# Editing a minibinder against a bacterial FMN-binding regulator

A tryptophan on a helix, with a tyrosine beside it, marks the site addressed here on a bacterial FMN-binding negative transcriptional regulator. The binder is a 71-residue miniprotein. Every structure and binding outcome below comes from computation, not from measurement.

Target sequence: MYIPPPFRETQLDVLHSLIRAHSFGTLVSQVNGELIATHLPFLLDPARGEHGTLTGHMARANPHWQSFLQPELEQSMAVFLGPHAYISPSWYASPRNVPTWNYIAVHAYGIPSIVDNPQRVREILETTVRTFEAGSPNPWSTAGLPEAYIADMYQAGRQTQARTEPHHSRHPRRGRRIARAA

Starting binder: QTPTFITPIHGEPTEASLKKVARALKKFKRELQEIYKPARRARGNNDDEKETELRFIFYDKDSKKEYELEV

Structure prediction before any mutation:
């Protein structure tokens, strides 16, 4: 299906807004035909890369990030599920109606890499805290914590990032369902 | 363009069925504003008080007719 250029620009802003509003997503990776999935919070930097960069973190004990070191690593997919609503066929007169869902979701593709730069790791952690504490009337922060304690926080996890893949129309029926929901 | 959500159905919807679906979609519509309103603002739209227009359409597969639902 052809998607005119104005809809593509609107779709990116909507996709980014959905990712931010529903930022606890699912990362799926594939190495040697084996699928690995992790559920985690994501940060979006819309200014890094043509379509933005996603950043996440996972427990160091989670082997998923180790797959990012493999030369056979294929494209990973991050899934963000937005709002959804069930529509019951019991509400219609005809018995031929079936269950349906209205929904909106985003699939973001990229090749993840590990963030090892200590300054970037600190920035990611501080941005994560700030982002998820923003709704609190008394936000918690790392301000005033000893540096050794902050360093221990950094060692508990593994930070990863990926630039999002350009939006394209190779899968118009899948993109149409996502774009229709968007 | 205007975000549009299409529900395929069989047979013309009754007023009662439209009200039930509209009630079920009320929360969904409200949550969508939390996505579309910031996206409009990011594009420089200064009308922060207006909700984004969202269209909900029933498509009757039997008659090929569309019915717009007010949510």
């Amino acid at each position: 299906m052809y998607i005119p250029p104005p809809f593509r620009e609107t779709q990116l802003d909507v996709l980014h807004s959905l990712i931010r509003a529903h930022s606890f997503g699912t990362l799926v990776s594939q190495v040697n035909g084996e699928l690995i999935a992790t559920h985690l919070p994501f940060l979006l930097d819309p200014a890094r890369g043509e379509h933005g960069t996603l950043t996440g973190h996972m427990a160091r004990a989670n082997p998923h990030w180790q797959s990012f070191l493999q030369p056979e690593l294929e494209q990973s997919m991050a899934v963000f599920l937005g709002p959804h609503a069930y529509i019951s066929p019991s509400w219609y007169a005809s018995p031929r109606n079936v269950p349906t869902w209205n929904y909106i979701a985003v699939h973001a593709y990229g090749i993840p890499s590990i963030v090892d730069n200590p300054q970037r790791v600190r920035e990611i952690l501080e941005t994560t805290v700030r982002t998820f504490e923003a709704g609190s009337p008394n936000p918690w922060s790392t301000a005033g914590l000893p540096e050794a304690y902050i360093a221990d926080m950094y060692q508990a996890g593994r930070q990863t990032q990926a630039r999002t893949e350009p939006h394209h129309s190779r899968h118009p029926r899948r993109g149409r369902r996502i774009a229709r929901a968007a | 363009q205007t975000p549009t959500f299409i529900t395929p159905i069989h047979g013309e919807p009754t007023e009662a069925s439209l009200k039930k679906v509209a009630r079920a979609l009320k929360k969904f519509k409200r949550e969508l504003q939390e996505i579309y309103k910031p996206a409009r603002r990011a594009r420089g739209n200064n009308d922060d008080e207006k909700e984004t227009e969202l269209r909900f359409i029933f498509y009757d597969k039997d008659s090929k007719k569309e019915y717009e639902l007010e949510v």

Each mutant is made from the current lead, initially the starting binder, and compared with it. Edits always refer to the binder.

## N45D

Binder Asn45 sits in a loop with no lasting target contact. What does giving it a negative charge do?

Result: N45D is predicted to be neutral and is not kept. Asp45 also stays clear of the target, so its charge probably has no partner there.

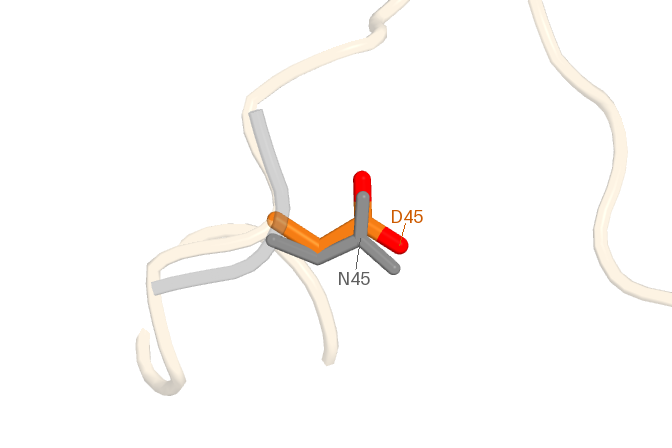
N45D, with the old binder laid onto the new pose, the old side chain gray and the new one orange; target residues, blue in close-ups, are too distant to appear. Throughout, dashed lines are the polar contacts of just the one model drawn; some don't hold up in repeat predictions, and the text doesn't count them.

## T7I

Thr7, on the binder's first strand, touches target Ile87. How does the larger, nonpolar isoleucine fare?

Result: The mutant scores level with the current lead, which stays. Ile7 meets the same Ile87 and finds no additional partner.

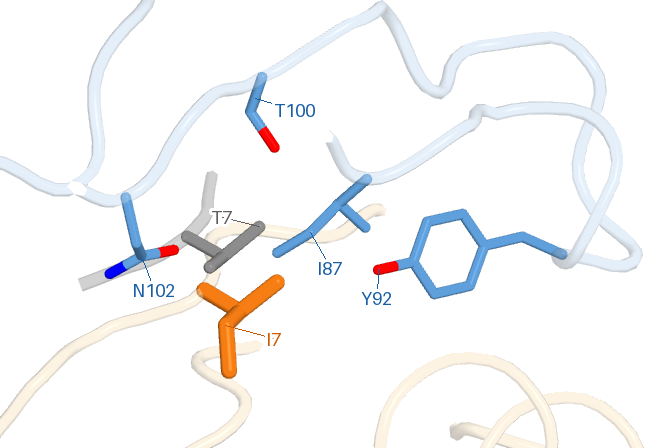
T7I among target Ile87, Tyr92, Thr100 and Asn102.

## V21Y and R43K

On the binder's first helix, Val21 nestles against target Ile87, Trp91 and Tyr92, while Arg43 forms a salt bridge with target Asp13. What follows when they become tyrosine and lysine?

Result: The pair is predicted to be deleterious and is dropped. No reliable pose emerges. Tyrosine may be too bulky for valine's niche, but the two edits cannot be separated.

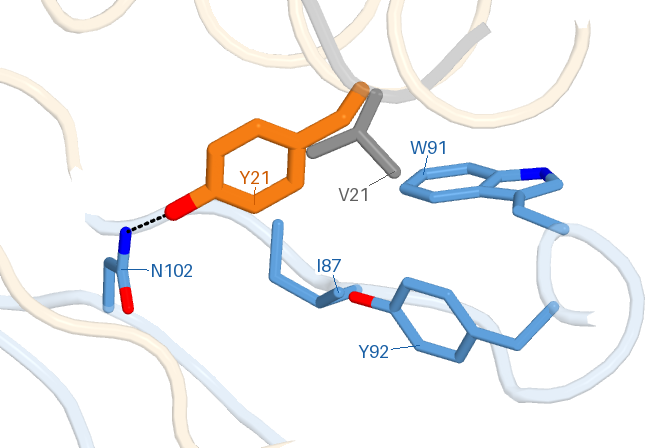
V21Y with target Ile87, Trp91, Tyr92 and Asn102.

## T7V

Valine replaces the hydroxyl of binder Thr7, next to target Ile87, with a methyl group. Does that matter?

Result: The modelled interface improves, and this mutant becomes the current lead. Val7 still touches Ile87, while binder Phe5 and Pro8 reach target Ala179 and Ala181. A nonpolar group of threonine's size plausibly suits Ile87, though the contacts do not explain why isoleucine brings no similar gain.

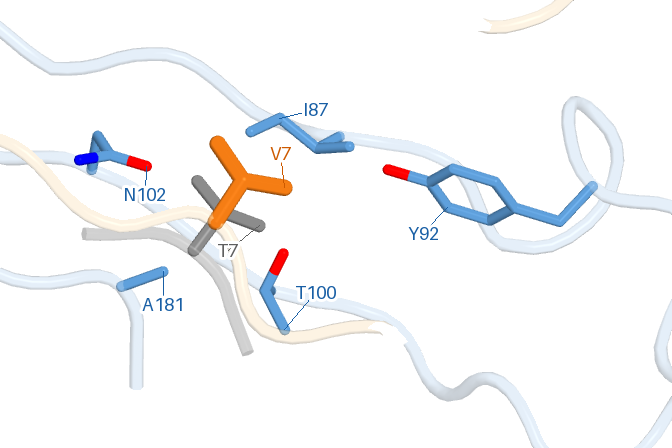
T7V with target Ile87, Tyr92, Thr100, Asn102 and Ala181.

## S17E

Binder Ser17, in the first helix, lies against target Tyr92. What does a longer, acidic glutamate change?

Result: Predicted affinity is about the same, so serine stays. Glu17 keeps Tyr92 and hydrogen-bonds to the backbone of target Ala93, while the Ala179 and Ala181 contacts lapse. The new bond may only repay the cost of displacing water.

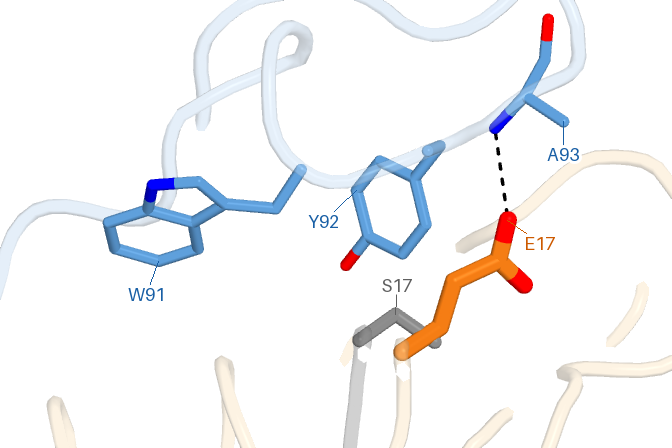
S17E beside target Trp91, Tyr92 and Ala93.

## I35L

Ile35, in the binder's first helix, contacts target Ser17, Leu18 and Pro83, and its backbone hydrogen-bonds to that serine. Can its isomer leucine stand in?

Result: I35L scores below the current lead and is discarded. The binder can no longer be placed with confidence. Since both residues are similarly hydrophobic, the position of the branch probably matters.

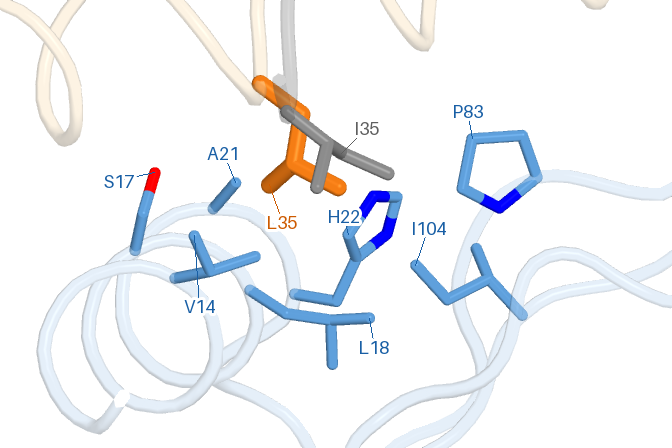
I35L amid target Val14, Ser17, Leu18, Ala21 and Pro83.

## Q1M, K20R, F28M and R43N

Binder Gln1 touches target Phe7, Lys20 touches target Trp91, and Arg43 contacts target Thr10 and Asp13, hydrogen-bonding to the former. Binder Phe28, in the first helix, spans target Pro83, His84, Ala85, Asn102 and Tyr103. What do these four edits do together?

Result: They are expected to reduce affinity, and none is carried forward. The pose becomes uncertain. Losing the broad ring of Phe28 is a plausible cause, but this mutant cannot single it out.

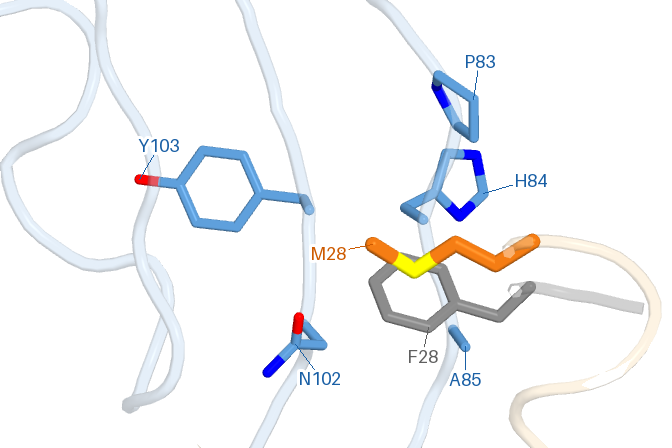
F28M with target Pro83, His84, Ala85, Asn102 and Tyr103.

## E31L

Glu31, in the binder's first helix, rests on target Pro83. How does nonpolar leucine compare?

Result: E31L is predicted to be neutral and is set aside. Leu31 retains Pro83, suggesting that this contact needs no charge. The contacts with target Ala179 and Ala181 disappear without evident cost.

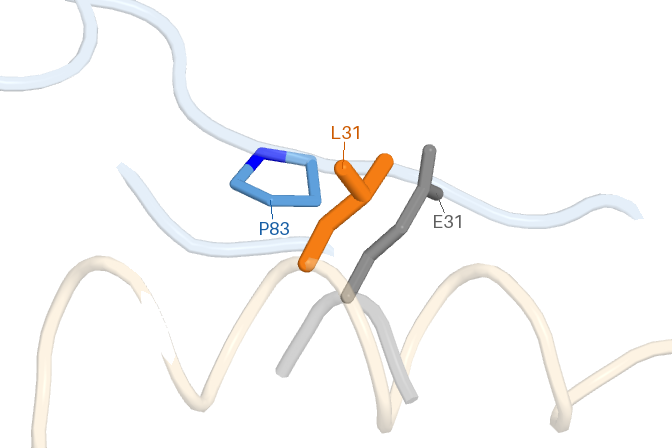
E31L next to target Pro83.

## K20R

Lys20, in the binder's first helix, lies along target Trp91. What does arginine do here by itself?

Result: The modelled interface neither improves nor deteriorates, and the current lead stands. Arg20 touches Trp91 too, and the target Ala179 and Ala181 contacts again lapse. Either long, positive side chain seems to suit the aromatic ring.

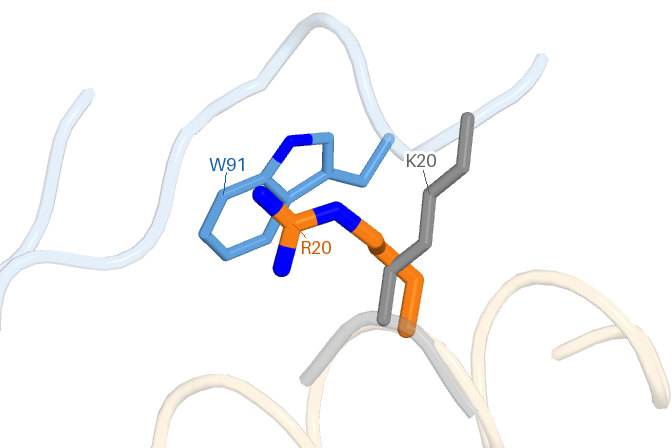
K20R beside target Trp91.

## Q1V and H10E

Binder Gln1 touches target Phe7. Binder His10, in a loop, contacts target Arg96 and Asn97, with a backbone hydrogen bond to the latter. How do valine and glutamate fare in their places?

Result: The modelled interface deteriorates, so both are dropped. Val1 keeps Phe7. Glu10 keeps Arg96 and the backbone bond but no longer rests against Asn97, and the target Ala179 and Ala181 contacts go. An acid near an arginine guarantees no gain, though which edit is responsible remains unclear.

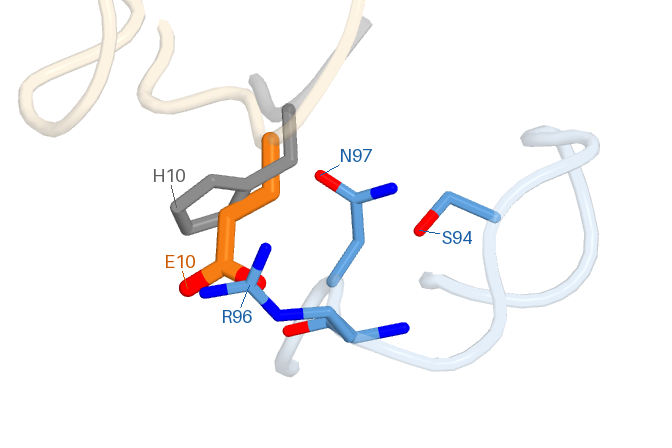
H10E with target Ser94, Arg96 and Asn97.

## N46F

Binder Asn46 is a loop residue with no persistent target partner. What does an aromatic ring do there?

Result: N46F scores about even and is not adopted. Phe46 finds no partner either. Elsewhere, binder Arg43 regains its salt bridge with target Asp13, and the target Ala179 and Ala181 contacts are lost.

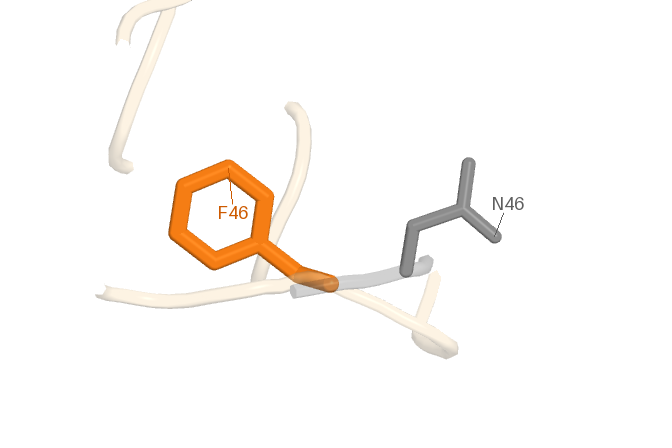
N46F, with no target residue near enough to draw.

## F5W and F58H

Phe5, on the binder's first strand, touches target Ala179, and Phe58, on its second, touches target Tyr92. What happens with tryptophan and histidine, respectively?

Result: The pair is predicted to be beneficial and joins the current lead. Trp5 lies against target Asn102 and hydrogen-bonds to the backbone of target Tyr103, while His58 both touches and hydrogen-bonds to Tyr92. Binder Ser17 gains a bond to the target Trp91 backbone and binder Leu32 reaches target Pro83, while binder Pro8 and Val21 lose target Ala181 and Tyr92. Rings that also form hydrogen bonds probably help, though neither edit can be credited alone.

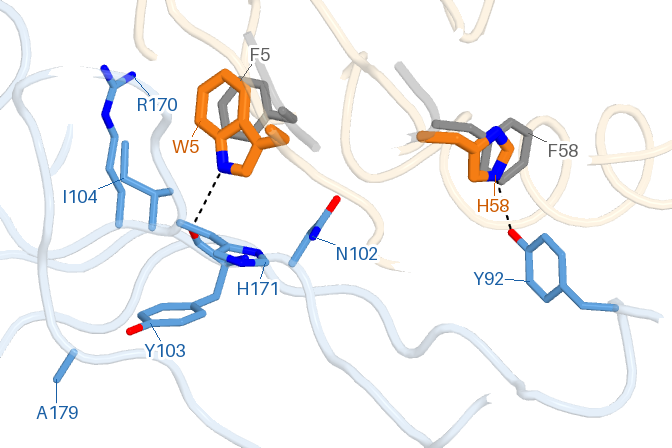
F5W and F58H with target Tyr92, Asn102, Tyr103, Ile104 and Ala179.

## K20R, L25K, P38A and E49D

In the binder's first helix, Lys20 touches target Trp91, Leu25 grazes target Ala85 and Asn102, and Pro38 just brushes target Ser17. Binder Glu49, in a loop, has no regular partner. What is the net effect of editing all four?

Result: The combination is expected to enhance affinity and becomes the current lead. Lys25 meets target Ile87 and hydrogen-bonds to Asn102, while the other three behave like their predecessors. Binder His10 and Leu32 stop resting against target Asn97 and Pro83. Lysine's nonpolar stem and polar tip may suit this mixed surface, and alanine may steady the helix, but neither is tested alone.

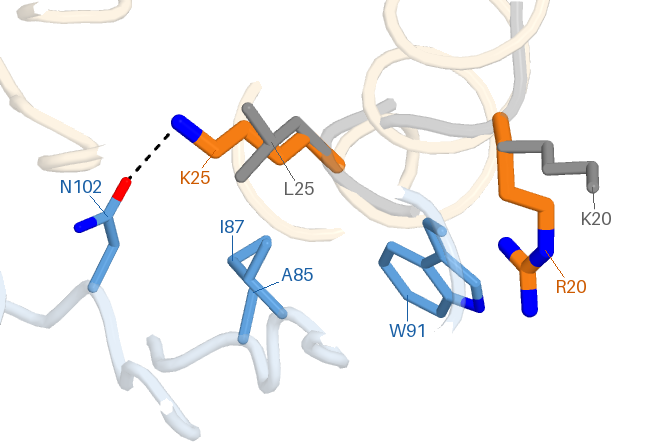
L25K and K20R with target Ala85, Ile87, Trp91 and Asn102.

## V7I

Binder Val7 touches target Ile87. What does isoleucine's extra carbon do in this altered setting?

Result: V7I is predicted to be neutral, so valine remains. Ile7 keeps Ile87, binder Ile9 gains target Asn97, and binder Lys25 loses Ile87. The added bulk seems tolerated but unrewarded.

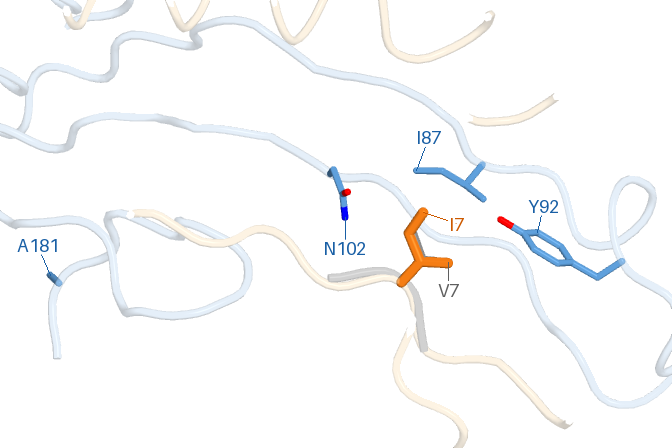
V7I among target Ile87, Tyr92, Asn102 and Ala181.

## Y36K

Tyr36, in the binder's first helix, leans on target Val14. How does lysine fare here?

Result: Y36K scores far below the current lead and is rejected. No dependable pose remains. A flexible, charged side chain is probably a poor substitute for a ring covering a nonpolar surface.

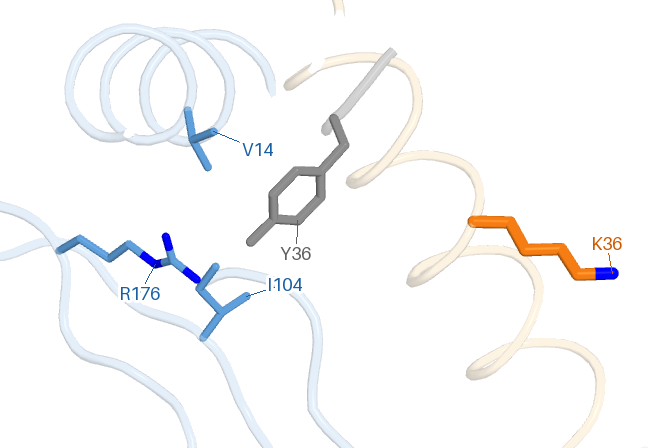
Y36K laid onto the earlier design's pose, with target Val14, Ile104 and Arg176.

## What this target wants from a binder

The best design carries F5W, T7V, K20R, L25K, P38A, E49D and F58H. It scores far above the start, with a confidently predicted interface.

Final binder: QTPTWIVPIHGEPTEASLKRVARAKKKFKRELQEIYKAARRARGNNDDDKETELRFIHYDKDSKKEYELEV

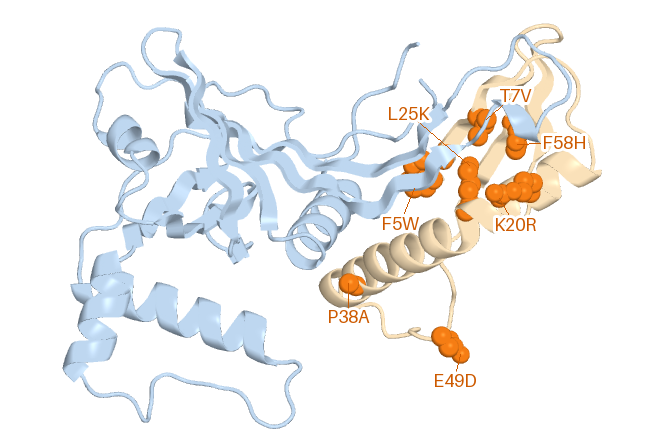
The final complex, with the target pale blue, the binder pale orange and side chains that differ from the start as orange spheres.

The predictions favor a binder helix with a closely fitted nonpolar face: compact Val21 against target Ile87 and Trp91, aromatic Phe28 across target Pro83 to Ala85, branched Ile35 by target Leu18, and aromatic Tyr36 on target Val14. On the binder's first strand, they favor small, nonpolar Val7.

Around this core, they favor side chains that combine close contact with a hydrogen bond, namely binder Trp5, Lys25 and His58, although that evidence comes from grouped edits. Binder position 20 accepts lysine or arginine, while the edits tried at 17, 31, 45 and 46 make little difference.

The predictions argue most against lysine at binder position 36, and also against leucine at 35. V21Y, F28M and H10E deserve caution, as do their accompanying edits at positions 1 and 43, since each appears only in a combination predicted to be deleterious.